Engineer: The target is archaeal ribonuclease P protein component 4: MVFKKRSRGKKKTWQVEIAKERMHILFDQADRRFKTDPDLSDRYMEIAKKISTKLNVPIPRELKRRFCRNCGAYLVYGANARQRVNSEKKYVIMTCLRCSQKKRIPYVAEKKRARKEKED

The starting design is a 65-residue minibinder: SVVERVLREAPEYLRRSGDKPEAILVLADMLAEALEAADGGEDDDEEARRLTRAFERFLDRIMRD

Co-folded model of the target and the binder:
Amino acid sequence: MVFKKRSRGKKKTWQVEIAKERMHILFDQADRRFKTDPDLSDRYMEIAKKISTKLNVPIPRELKRRFCRNCGAYLVYGANARQRVNSEKKYVIMTCLRCSQKKRIPYVAEKKRARKEKED
Amino acid sequence: SVVERVLREAPEYLRRSGDKPEAILVLADMLAEALEAADGGEDDDEEARRLTRAFERFLDRIMRD
């Protein structure tokens, strides 16, 4: 018997927000574990991807910058990832040092988002 | 401990309610709670590894559909 109960709109909205909050917690835990067990941090990234896939909720853009989509590594600037700024073209290049994959992140192409401040 | 409680409760939840659409959210919440409880403990890496391994299996069961 397939359960086809669905709350009209209610499950979609609050489920999306909860899913995003749980992904944030997993990324925070990955950051805390990186120094002692980076393989565990990578596994948290896999779990977050499973949540995103099962619920069809995209991983927030801010969090997508924190793992390598090519090799799955949790990325920590200054440890296993390099960040270079191209101020002339207004983007940042993030390089995963494990697999050498590069990702360009524009930083002035759109208005700055209301996220955690740099002072945070 | 919270870690042992969650490891005991998650499979029971799956047995009762694993086919519900919200099951993955409940498991994610249990995992997040247990990981936060393990953080900073004496064997926190080992407990976190145990939790992660168990929850990968739990998630795989509900993802198989």

What does the site look like?

Analyst: It is a helical surface whose hydrophobic residues, including I25, I47, I51 and L55, are bordered by basic ones such as R22, R32, R33 and R43. The binder covers it with helices 2 and 3 and the acidic loop between them. Nothing here is assayed; all structures and effects on binding are predictions.

Engineer: Call the best design so far the template. How does the I24M, D45N variant stack up against the start?

Analyst: Ahead in predicted binding, so it becomes the template. M24, in helix 2, packs against target I51, K54 and L55, as isoleucine does. N45, in helix 3, trades a salt bridge to target R33 for a hydrogen bond and keeps the one to T36. Either substitution could be responsible.

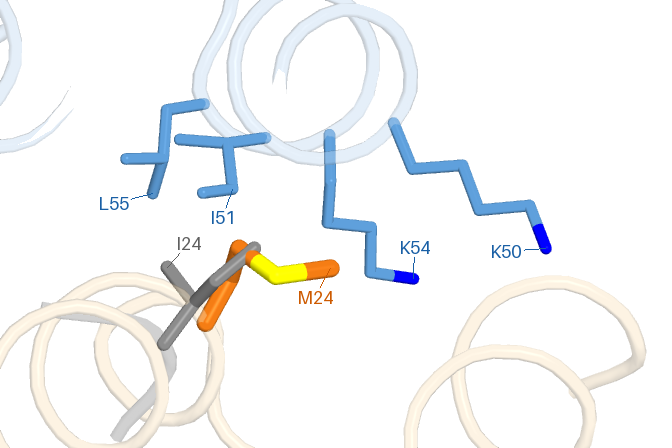
I24M beside target K50, I51, K54 and L55, with the old side chain gray, the new one orange and target residues blue. These views use one predicted model apiece and draw its polar contacts as dashes; the text goes by what most predictions agree on, which may be fewer bonds.

Engineer: Would E22R with M24H be worth keeping?

Analyst: No, predicted binding declines sharply, and the binder has no reliable placement. Its E22 has no steady target contact, whereas M24 meets target I51 and L55, so a polar histidine on that greasy patch is the likelier cause.

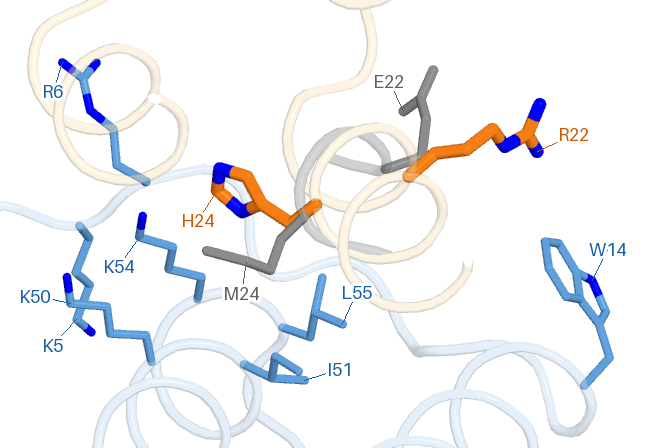
M24H and E22R, with target residues including W14, I51, K54 and L55.

Engineer: Do E36P and D39Y make this a weaker binder?

Analyst: Yes, far weaker in the prediction, with no dependable pose. In the template, E36 rests on target I25 and loop residue D39 pairs with target R32. Proline may disrupt helix 2, while tyrosine removes that pairing charge.

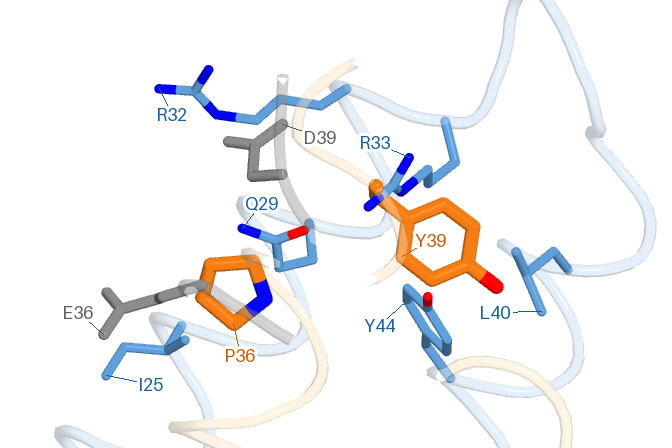
D39Y and E36P laid onto the template's pose, near target I25, Q29, R32 and R33.

Engineer: How does L31Q with A38E compare with the template?

Analyst: Far behind in modelled binding, and its docking is uncertain. Binder L31, in helix 2, lies against target L26 and I47, which probably offer a polar amide little compensation for losing water. Binder A38 only grazes target R33, though its replacement may contribute.

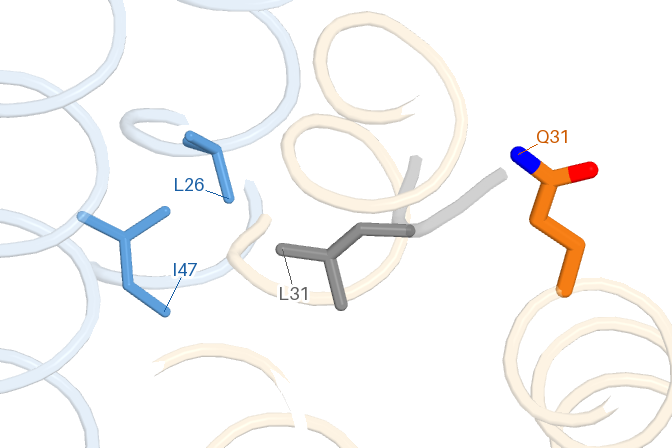
L31Q laid onto the template's pose, beside target L26 and I47.

Engineer: Are D29Y and D39N worth adopting?

Analyst: No, expected binding falls steeply, with no convincing complex. The binder's aspartates form salt bridges with target R22 and R32, respectively. Removing both charges, or adding tyrosine's bulk, may be too costly.

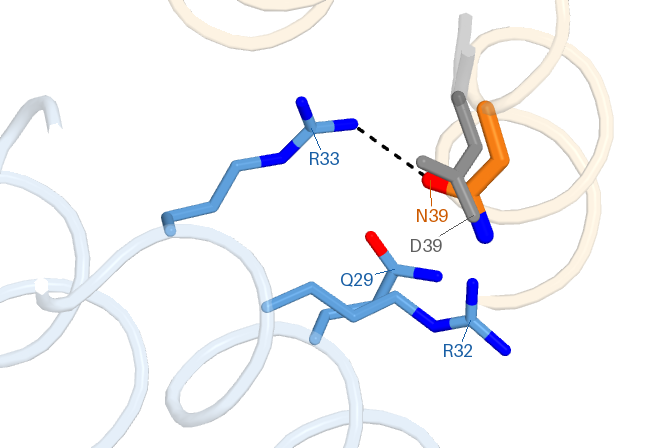
D39N beside target Q29, R32 and R33.

Engineer: Does P21W with E56Y weaken binding?

Analyst: Yes, greatly, by prediction, leaving the pose unresolved. Binder P21 brushes target L55 from helix 2, and E56 pairs with target R43 from helix 3. Losing that charge or accommodating two large rings could explain it.

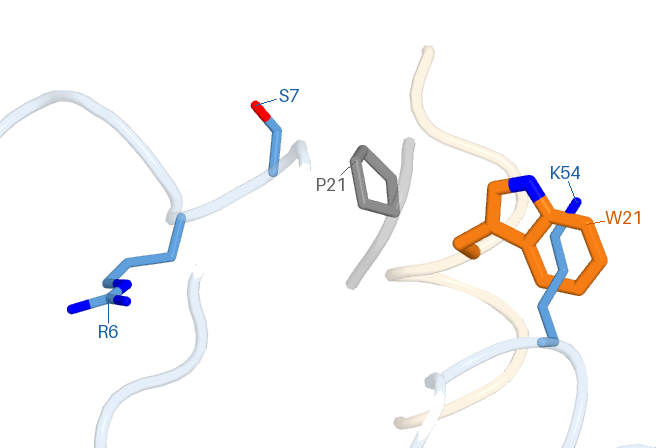
P21W laid onto the template's pose, near target R6, S7 and K54.

Engineer: Where does the K20S, L59F variant stand?

Analyst: Ahead on computed binding, and both substitutions carry forward. Loop residue S20 lightly touches target K54, where lysine has no steady contact. F59, in helix 3, keeps leucine's contact with target I47 but not K50. Binder E56 also reaches I47, and T52 gains a hydrogen bond to target Y44. The ring may fit better, or shedding a positive charge may suit this basic surface.

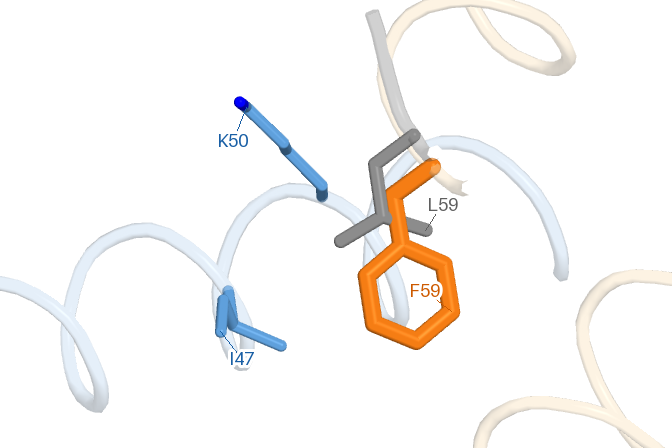
L59F beside target I47 and K50.

Engineer: Would you keep L25W with A38H?

Analyst: No, predicted binding declines. W25, in helix 2, covers the same target residues as leucine: Q15, I18, A19 and L55. H38 turns a glancing contact with target R33 into a hydrogen bond, while binder T52 loses its bond to target Y44. These contacts don't clearly explain the decline.

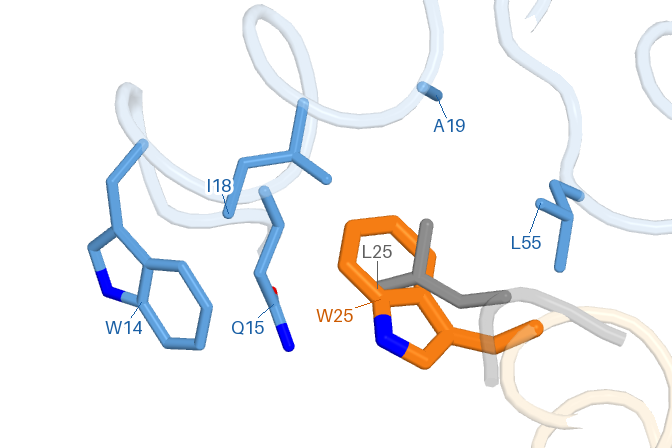
L25W among target W14, Q15, I18, A19 and L55.

Engineer: Is the binder weaker with D29T and R49S?

Analyst: Not weaker, just about equivalent in the prediction, so the template stays. T29 still lies against target R22, with a hydrogen bond replacing the salt bridge. S49, in helix 3, gives up the bridge to target D37 and scarcely reaches L40. Neither bridge appears essential.

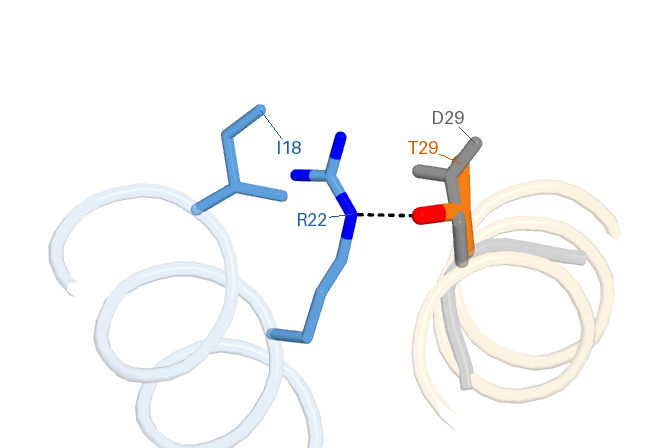
D29T beside target I18 and R22.

Engineer: How does P21K with T52W measure up?

Analyst: Far behind in predicted binding, with no trustworthy placement. Binder T52, in helix 3, nestles among target L40, R43 and Y44, where tryptophan probably lacks room. Binder P21 now contacts target K54, so lysine there could add repulsion.

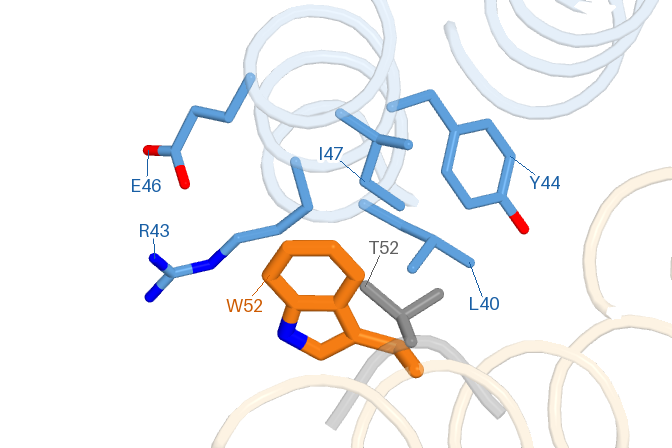
T52W among target L40, R43, Y44, E46 and I47.

Engineer: Would R49M with E56H be worth adopting?

Analyst: No, modelled binding drops heavily, and no clear pose emerges. The substitutions remove the charges that pair with target D37 and R43. Since binder position 49 tolerates serine, suspicion falls mainly on losing E56.

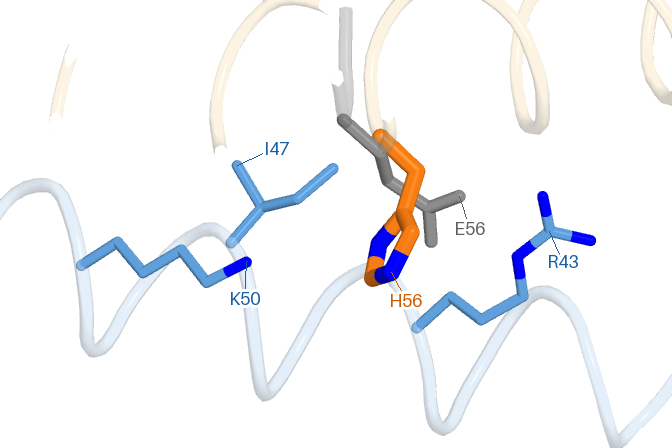
E56H laid onto the template's pose, near target R43, I47 and K50.

Engineer: Do D44E and R49K weaken it?

Analyst: No, expected binding is much the same, and the template stands. Loop residue D44 has no steady contact, while the longer glutamate bridges to target R32 and R33. K49 keeps the bridge to target D37 but loses the packing against L40. The added charge pairs bring no evident net benefit.

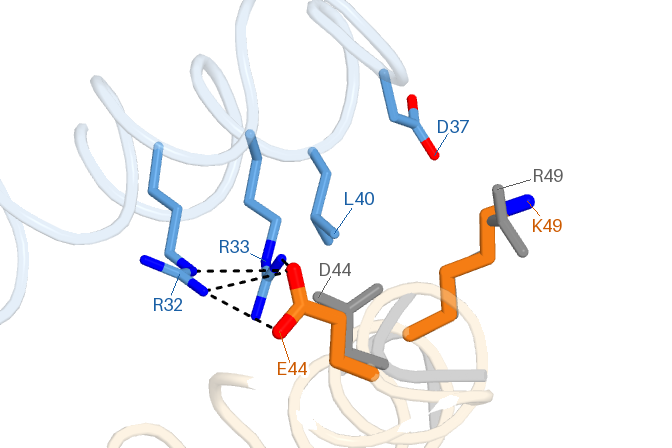
R49K and D44E with target R32, R33, D37 and L40.

Engineer: How does N45D with A48L stack up?

Analyst: Far behind on computed binding. Back as aspartate, residue 45 loses its hydrogen bonds to target R33 and T36. L48 contacts target R33 as alanine does, but binder R49 leaves target L40, and T52 loses its bond to target Y44. Aspartate makes good contacts in the starting design, so leucine's bulk may be displacing helix 3.

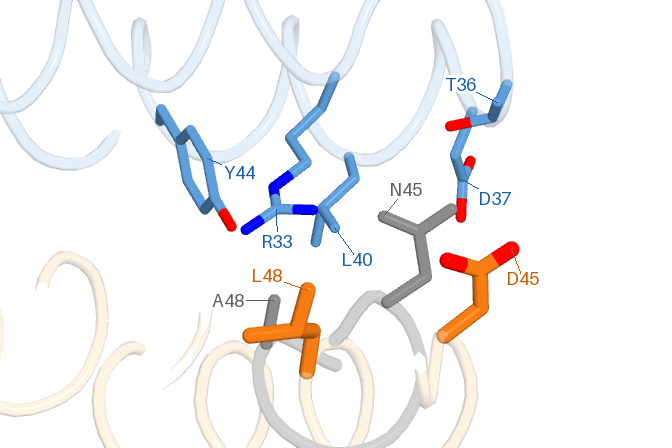
N45D and A48L with target R33, T36, D37, L40 and Y44.

Engineer: Is E36D with F59W worth keeping?

Analyst: No, predicted binding declines greatly. D36 exchanges packing against target I25 for a salt bridge with R32. W59 spreads beyond target I47 to K50 and I51, while binder E56 loses touch with I47. The lost packing may matter, but the contacts don't account for so large a drop.

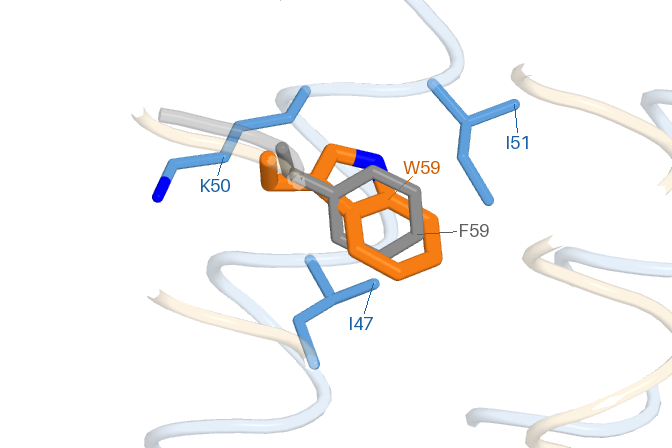
F59W beside target I47, K50 and I51.

Engineer: Do E36Q and A48P make a weaker binder?

Analyst: Not weaker; predicted to be stronger, in fact, and this becomes the template. Q36 retains the contact with target I25. P48 skims target R33, L40 and Y44, where alanine packs against R33. Binder E42 gains a backbone hydrogen bond to target T36, although T52's bond to Y44 goes. Proline often suits a helix's first turn and might steady the neighboring loop, but neither substitution is isolated.

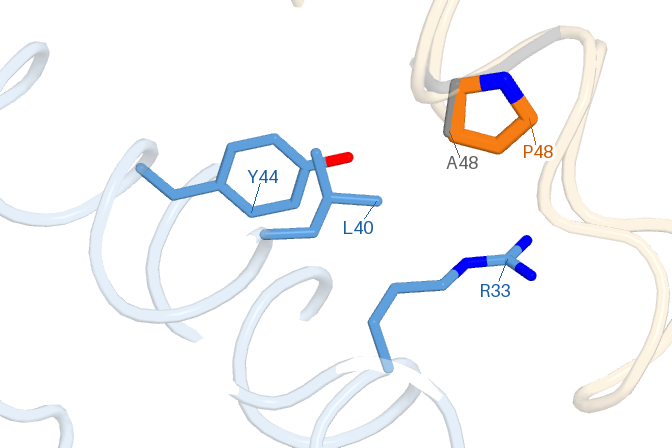
A48P beside target R33, L40 and Y44.

Engineer: How does G40L with R53Q compare?

Analyst: Roughly level in modelled binding, so neither is kept. Before and after, loop position 40 only grazes target R33, and position 53, in helix 3, only grazes target R43. Both seem peripheral.

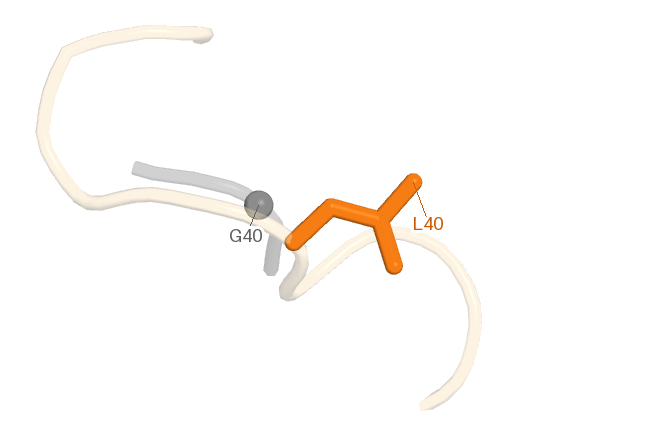
G40L, with no target residue close enough to be drawn.

Engineer: Would L35F with E56Q be worth keeping?

Analyst: No, expected binding falls sharply, without a credible pose. Binder L35, in helix 2, fits against target Q29 and Y44, which phenylalanine may crowd. Q56 preserves glutamate's size but cannot form its salt bridge with target R43.

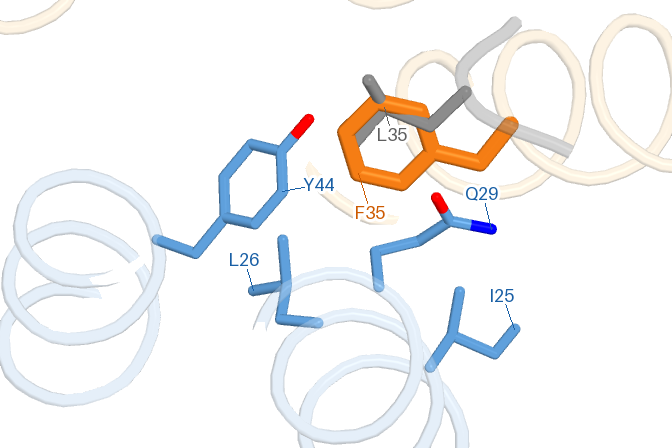
L35F among target I25, L26, Q29 and Y44.

Engineer: Which design is best overall?

Analyst: The one carrying K20S, I24M, E36Q, D45N, A48P and L59F. It is predicted to bind far better than the start, with a confidently modelled interface. Its sequence is: SVVERVLREAPEYLRRSGDSPEAMLVLADMLAEALQAADGGEDDNEEPRRLTRAFERFFDRIMRD

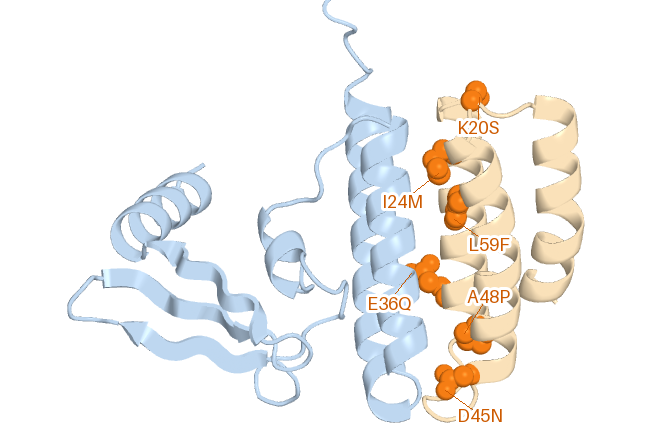
The final complex, with the target pale blue, the binder pale orange and side chains that differ from the start as orange spheres.

Engineer: What does this target want from a binder?

Analyst: The predictions favor moderately sized nonpolar side chains along helix 2: M24 against target I51 and L55, L25 against I18 and A19, L31 against I47, and L35 against Y44. Binder Q36 adds contact with target I25. On helix 3, they favor N45 hydrogen bonding to target R33 and T36, compact residues at 48 and 52, and F59 on target I47. They also favor keeping acids at 39 and 56, opposite target R32 and R43, while the charges at 29 and 49 look dispensable.

They disfavor polar replacements at binder positions 24 and 31, proline at 36, and extra bulk such as tryptophan at 25, 52 or 59, even when it adds contacts. Because every variant pairs two substitutions, each single-position preference remains an inference.